Designing a nanobody against a DUF1579 domain-containing protein

This site on a DUF1579 domain-containing protein from Acidobacteriota mixes acidic and greasy chemistry. Glutamates project from its strands among methionines and aromatic rings, so a binder has to cover nonpolar surface while accommodating carboxylates that are costly to take out of water. All structures and outcomes here are computed predictions, with no experimental test behind them.

Target sequence: MKIQLIVANMLLAALTVQAGGPKVERSNDAAAFARLKTLVGEWEADTRMGKAHLSYELIAGGTALVEKESTEKMPAMLTVYHLDGQRLLLTHYCMAGNQPRMQARAFNTESGELEFQFLDATNLANPGAGHMQSAKFRFVDNDHLATEWEFYENSQRKMTETAQYTRVR

Starting nanobody: EVQLVESGGGLVQPGGSLRLSCAASGRTSIIFVMGWFRQAPGQEREFVALIVIASGYADYSDSAKGRFTISRDNAKNTVYLQMNSLKPEDTGVYFCAAFGGHLLFNAYWGQGTQVTVSS

Here is the predicted structure of the unmutated complex.
């Protein structure tokens, strides 16, 4: 009977969830975090304020990646990346005075494009207050990284910052 | 767009004081840091002071430390540079600057205000 085949397929899906513990859906996010970990080292870009530096370091036994963002004349900022189950998250410690969290939305392994979108933030004075809304990465090759960060206020994009980094270590 | 308008420059004797102002207008929510740079004729533009708008954290060049104070009035979108114990070496055009972005790549500059310290 064709009905028994349909029921068997639904039971097989239920069995895979129960039999191996919750089947954690393998996501592009684990691959994205693995790709981010290849950034460990030191990177530079030219700015109007001099050279900007990114450094990437694994902490907490390799479960978190720390990005330190600095220029010669400006105070530093920090971004931390980690997996929460199947979700790749970042927290950015921003010069705007708040700490947006973002989740990876898309990772295209062919183009090397990784996109993060806003989840929430601490120290957001009101829901419309200005904050970083998105971060995009393009892994051009092992030694070249392009980034784009967008800042929103009142649900409107107010600023886009793009940068091109070259590995120095 | 962000626009920056400086004021408060002028001629002052050595040991004197000046207070510079820089009013920001336009898309001021994208400004994370404001500061002052100066340029003497034939020299590169040099850092003087900065202030982080959200926190009030301030930093100074070695030549400014102890003599200059940067402050902010966020309600007016304005920063100030109080310059005391002025020296002839402080002579130059003082530019207000504003910075925003993940690595502060978005930079905006005023037209500058002249400061002259001489007898």
């Amino acid at each position: 009977m064709k009905i028994q085949l349909i029921v068997a397929n639904m039971l097989l899906a239920a069995l895979t969830v129960q039999a191996g513990g919750p089947k954690v859906e393998r996501s592009n996010d684990a691959a994205a975090f693995a790709r981010l970990k290849t950034l460990v080292g030191e990177w530079e870009a030219d700015t109007r304020m001099g050279k900007a530096h990114l450094s990437y370091e694994l902490i907490a036994g390799g479960t978190a990646l720390v990005e330190k963002e600095s220029t010669e004349k400006m105070p530093a900022m920090l971004t931390v990346y980690h997996l929460d189950g199947q979700r790749l998250l970042l927290t950015h410690y921003c010069m705007a005075g708040n700490q947006p969290r973002m989740q990876a939305r898309a990772f295209n392994t062919e183009s090397g494009e990784l996109e993060f979108q806003f989840l929430d933030a601490t120290n957001l004075a009101n829901p419309g207050a200005g904050h970083m809304q998105s971060a995009k990465f393009r892994f051009v090759d092992n030694d070249h990284l392009a980034t784009e960060w967008e800042f929103y206020e009142n649900s409107q994009r107010k600023m886009t910052e793009t940068a091109q980094y070259t590995r120095v270590r | 767009e962000v626009q920056l308008v400086e004021s408060g420059g002028g001629l002052v004797q050595p040991g004197g004081s000046l207070r510079l102002s820089c009013a920001a207008s336009g898309r001021t929510s994208i400004i994370f840091v404001m500061g002052w740079f100066r340029q003497a004729p034939g020299q590169e533009r040099e850092f003087v002071a900065l202030i982080v708008i959200a926190s009030g954290y301030a930093d100074y060049s070695d030549s400014a430390k102890g003599r200059f104070t940067i402050s902010r009035d966020n309600a007016k979108n304005t920063v100030y540079l109080q310059m005391n114990s002025l020296k002839p070496e402080d002579t130059g055009v003082y530019f207000c600057a504003a910075f925003g972005g993940h690595l502060l790549f978005n930079a905006y500059w005023g037209q500058g205000t002249q400061v002259t310290v001489s007898s």

Numbering runs sequentially along each chain and follows no antibody scheme. At the start, binder CDR3 residues H102 through F105 make backbone hydrogen bonds to target E161, while CDR1 and CDR2 cover patches around target M95, M159 and P75. Each variant is made from, and compared with, the best design so far, called the working design.

A54->L, in CDR2, is predicted to bind worse. The alanine only grazes target M95, A96 and G97, whereas leucine rests against A96 and G97. Elsewhere, binder H102 gains some packing but loses its hydrogen bond to target E67, and binder F32 leaves target M159. The added bulk may shift how the nanobody sits, and alanine stays.

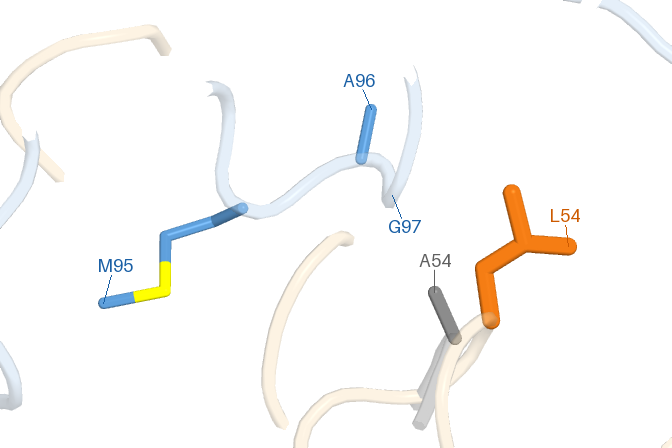
A54->L beside target M95, A96 and G97, with the old side chain gray, the new one orange and target residues blue. Each close-up shows one of several predicted models, with close polar atoms joined by dashes; a bond that most other predictions lack is treated as absent in the text.

With H102->K, in CDR3, predicted binding is about the same. Histidine hydrogen bonds to target E67, E69 and W149; lysine forms salt bridges with the glutamates and still lies against H92 and W149. Binder L104, however, loses its backbone bond to target E161. That loss and the cost of burying a charge may cancel the attraction, so lysine is not adopted.

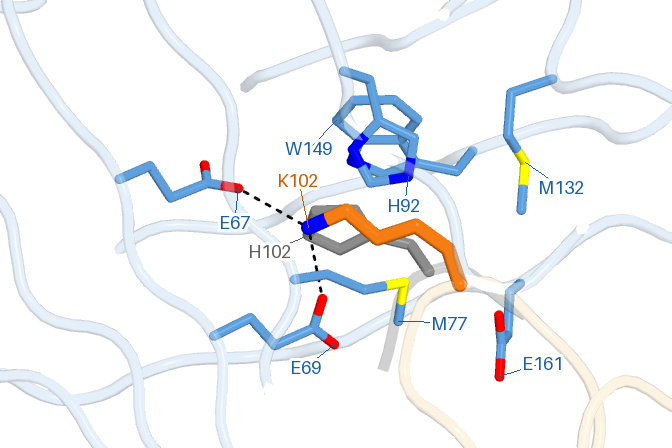
H102->K among target E67, E69, H92, W149 and E161.

N106->F, further along CDR3, also leaves predicted binding essentially unchanged. Asparagine touches target M159, and the ring extends that contact to T160 and E161. Other interactions drop away, including the bond from binder H102 to target E67, perhaps offsetting the wider coverage. The working design is still the starting sequence.

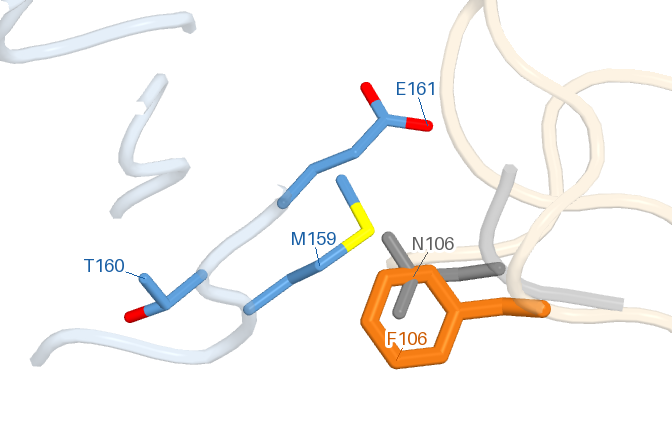
N106->F next to target M159, T160 and E161.

The H102->Y variant is predicted to bind better. Tyrosine keeps the hydrogen bonds to target E67 and E69 and the packing against E69, H92 and W149, though it gives up the hydrogen bond to W149. Binder L103 also gains a backbone bond to target T71. A larger ring tipped with a neutral hydrogen bond donor plausibly suits this partly aromatic, partly acidic pocket. Y102 enters the working design.

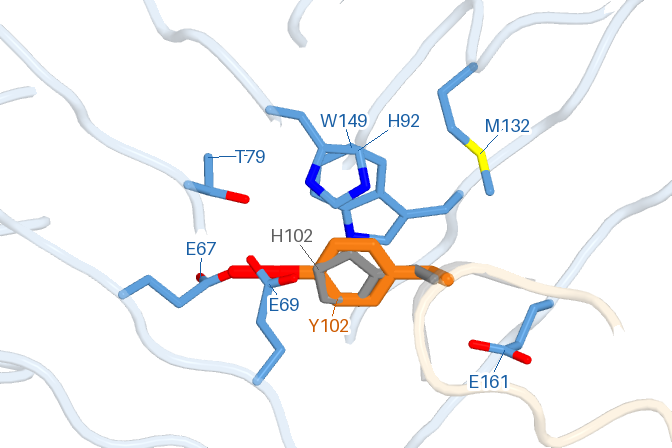
H102->Y with target E67, E69, T79, H92 and W149.

Next door, L103->M is predicted to bind better and is carried forward too. Methionine retains leucine's contacts with target L54, E69 and E161, but sheds those with S70 and Y165 and the backbone bond to T71. Meanwhile binder Y102 gains a hydrogen bond to target T79, and binder L104 reaches target M95. The benefit may come from a flexible, unbranched chain letting its neighbours settle.

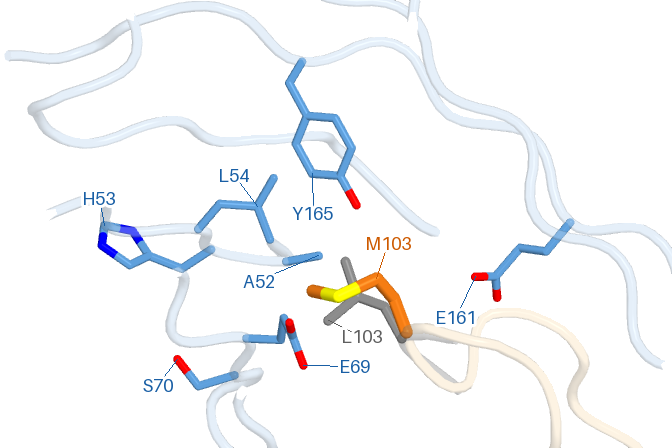
L103->M with target L54, E69, S70, E161 and Y165.

N106->I makes no appreciable difference to predicted binding. Isoleucine touches target M159, as asparagine does, and adds E161. As with phenylalanine, extra nonpolar surface here seems to earn little, and N106 remains.

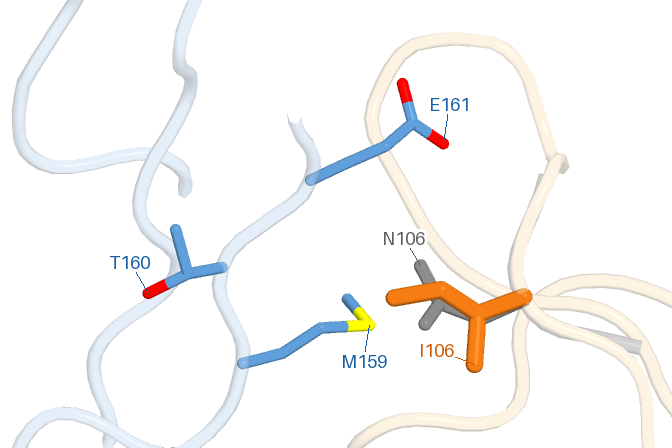
N106->I alongside target M159, T160 and E161.

Y102->M gives a variant predicted to bind worse. Methionine still fits against target E69, H92 and W149 and adds M132, but cannot reproduce tyrosine's hydrogen bonds to E67, E69 and T79. Filling the pocket probably does not compensate for depriving those polar groups of a partner, so tyrosine is retained.

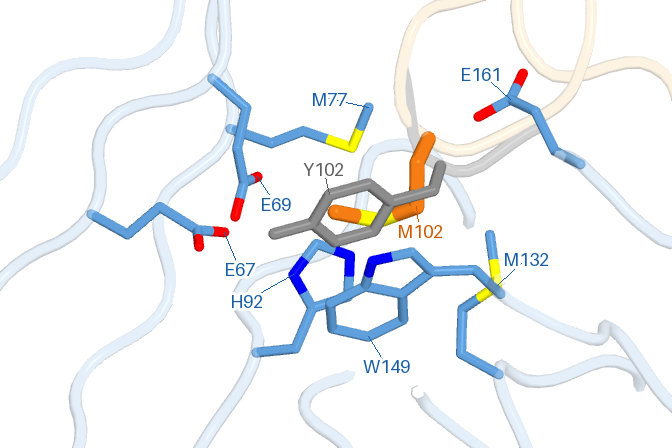
Y102->M amid target E67, E69, H92, M132 and W149.

G101->M, also in CDR3, is predicted to bind far worse. Glycine makes only glancing contact with target M132, M159 and E161, while methionine presses against M77, C94, M132 and E161. Binder Y102 then loses its hydrogen bonds to target E67, E69 and T79. The new side chain appears to crowd its neighbour out of position, a poor trade for the added packing.

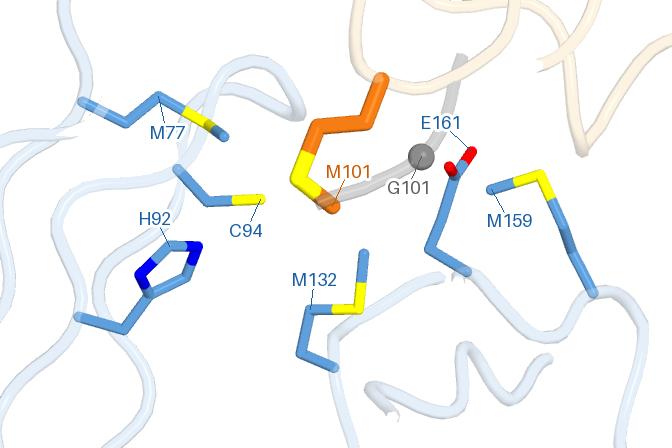
G101->M with target M77, C94, M132 and E161.

With Y102->F, the nanobody is predicted to bind worse. The ring keeps the same packing on target E69, H92 and W149, and the backbone bond to E161 survives. Only the hydroxyl and its bonds to target E67, E69 and T79 disappear, making this the cleanest evidence that they contribute. The working design keeps Y102.

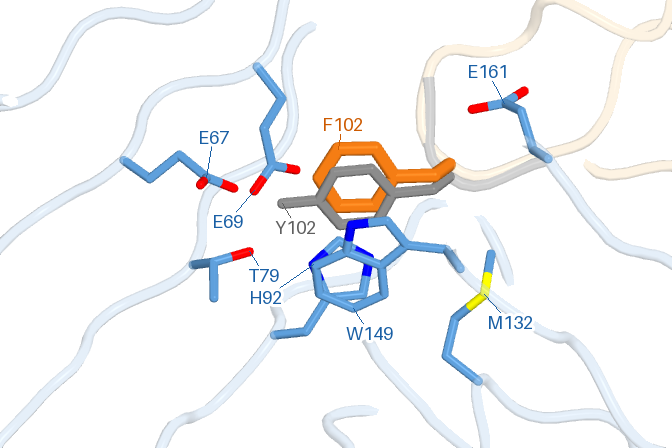
Y102->F among target E67, E69, T79, H92 and W149.

The M103->H mutation is predicted to bind worse. Histidine gives up methionine's contact with target L54, while gaining a hydrogen bond to Y165 and a backbone bond to T71. The neighbouring contacts that arrived with methionine, binder Y102 to target T79 and binder L104 to target M95, both vanish. A rigid polar ring may satisfy itself at the expense of the loop, and M103 stays.

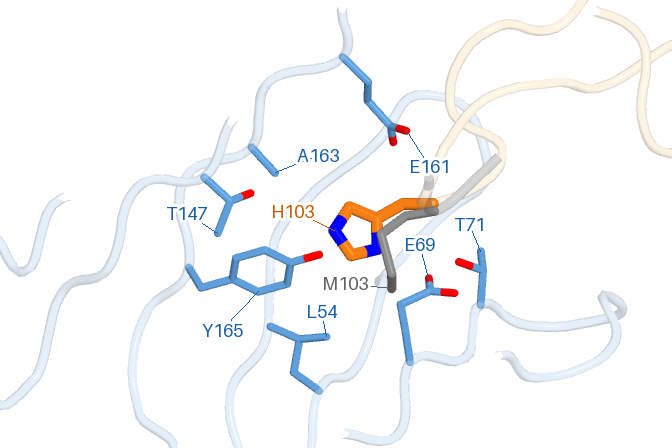
M103->H near target L54, E69, T71, E161 and Y165.

In CDR1, V33->A is predicted to bind worse. Valine sits against target M95, whereas alanine loses that contact and merely brushes M74. With no other contacts changing, the likely cause is the loss of a small hydrophobic patch, so valine is kept.

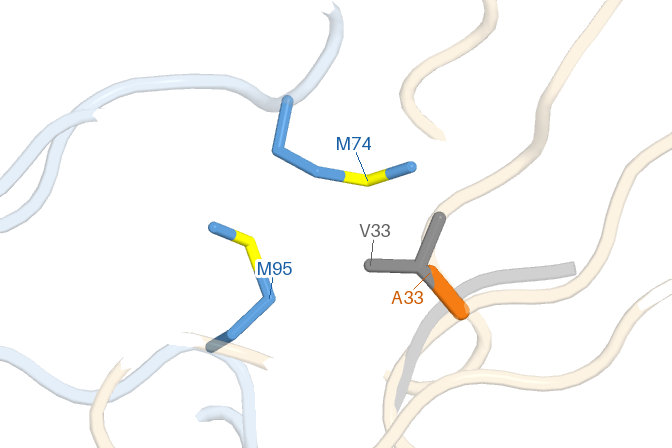
V33->A beside target M74 and M95.

G101->S is predicted to bind far worse. Serine makes a hydrogen bond to target E161, which glycine hardly touches, but binder Y102 loses its backbone bond to that glutamate and its bond to target T79. Binder M103 also comes away from target L54. Since both a small polar residue and a large greasy one do badly, the loop probably needs glycine's minimal size or its backbone freedom.

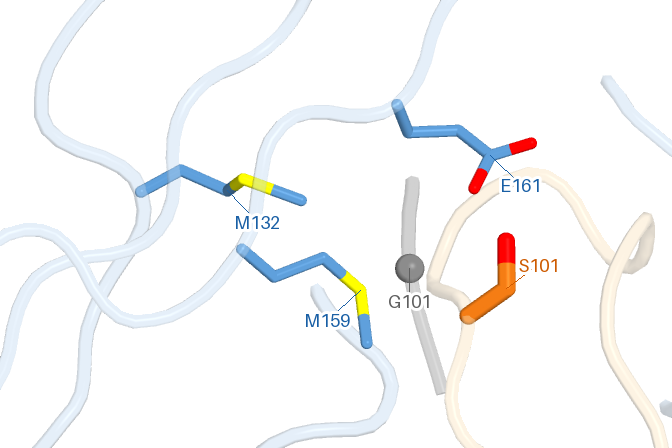
G101->S with target M132, M159 and E161.

For M103->K, predicted binding is far worse as well. Lysine trades packing on target L54 for a salt bridge with E67, and the backbone bonds from binder positions 103 and 104 to target E161 are lost. Binder Y102 also loses its hold on target E69. The charge seems to disrupt the surrounding network in reaching its partner, and the mutation is dropped.

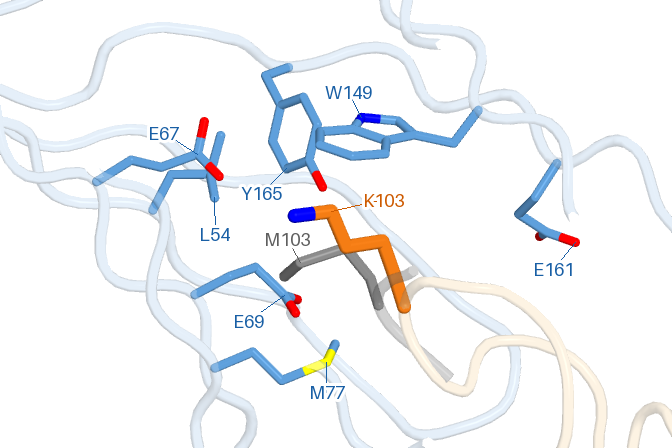
M103->K among target L54, E67, E69 and E161.

A107->T, near the end of CDR3, is predicted to bind about as well as the working design. Alanine rests on target M49, which threonine only skims. That contact apparently matters little, and alanine is left in place.

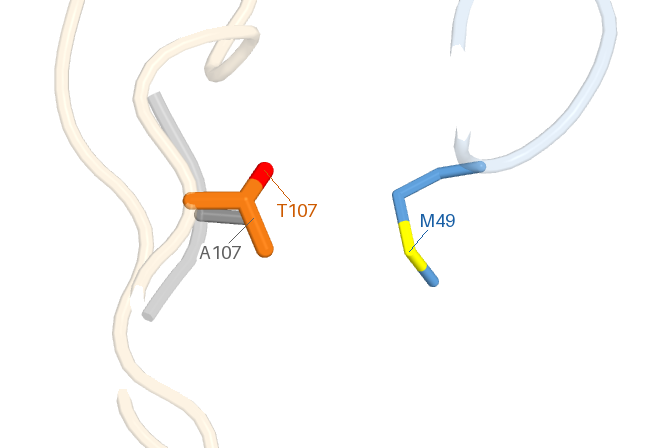
A107->T next to target M49.

Back in CDR1, F32->M has little effect on predicted binding. Methionine preserves the ring's contacts with target M95, A96 and F151, loses M132 and M159, and adds C94, while binder Y102 picks up target M132. This patch seems to accept either hydrophobic side chain, and F32 remains.

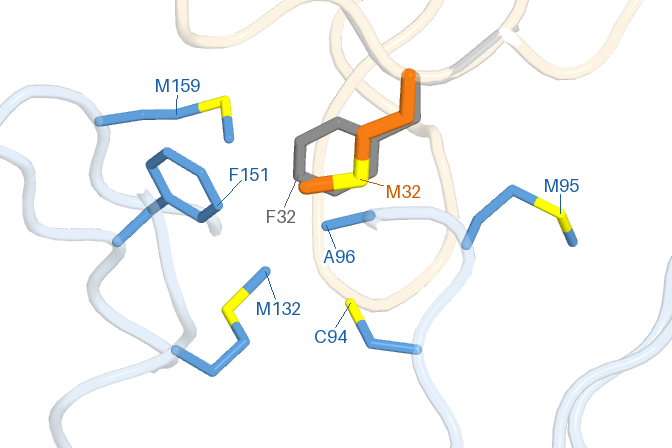
F32->M with target C94, M95, A96, M132, F151 and M159.

F105->I, in CDR3, comes out roughly level in predicted binding and is not adopted. Isoleucine still touches target T47 and E161, but exchanges A52 and A163 for M49 and T71 and loses the backbone bond to E161. Among other shifts, binder N106 gains a hydrogen bond to target E161, while binder Y102 loses one to target E69. The contacts alone do not explain why these changes balance.

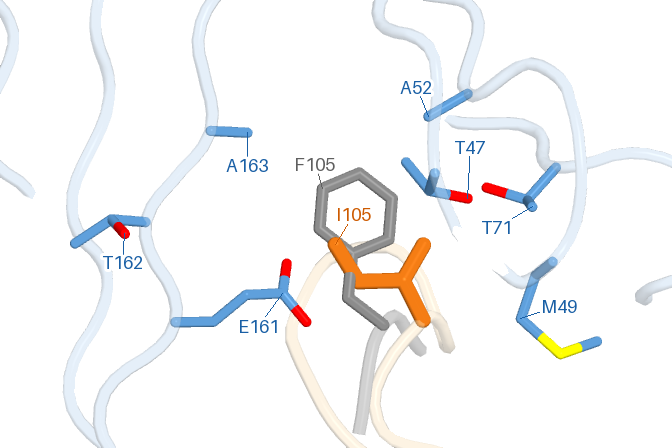
F105->I with target T47, M49, A52, T71, E161 and A163.

The best design overall is H102->Y/L103->M. It is predicted to bind far better than the starting nanobody, and its interface is modelled with confidence.

Final sequence: EVQLVESGGGLVQPGGSLRLSCAASGRTSIIFVMGWFRQAPGQEREFVALIVIASGYADYSDSAKGRFTISRDNAKNTVYLQMNSLKPEDTGVYFCAAFGGYMLFNAYWGQGTQVTVSS

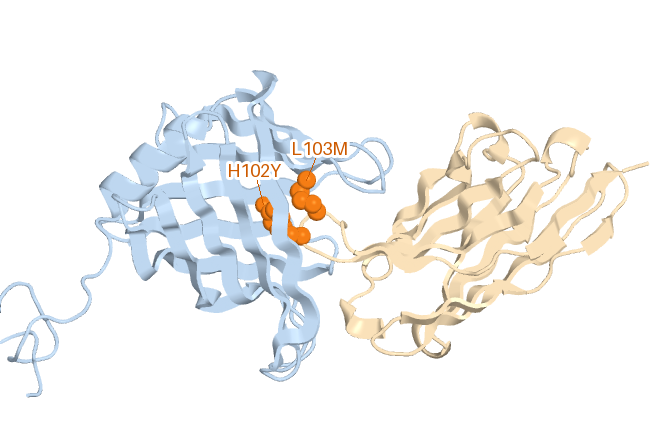
The final complex, with the target pale blue, the binder pale orange and the side chains from H102->Y/L103->M as orange spheres.

The predictions favor a binder whose CDR3 backbone, from 102 through 105, hydrogen bonds to target E161, with glycine just before it at 101. Position 102 does best with tyrosine, whose ring packs against target H92 and W149 while its hydroxyl reaches E67, E69 and T79. Position 103 prefers a flexible, uncharged methionine against target L54 and E69. Around this core, the models favor hydrophobic cover for target M95, with valine at binder position 33 and phenylalanine or methionine at 32. Binder positions 105 to 107 tolerate the replacements tried but gain nothing from them.

The predictions argue against adding a side chain at binder position 101, removing the hydrogen bond donor at 102, placing histidine or lysine at 103, shrinking V33 or enlarging A54 to leucine. Despite the target's glutamates, lysine brings no predicted gain at either position tried. A new contact here should be weighed against what it costs the rest of the CDR3 network.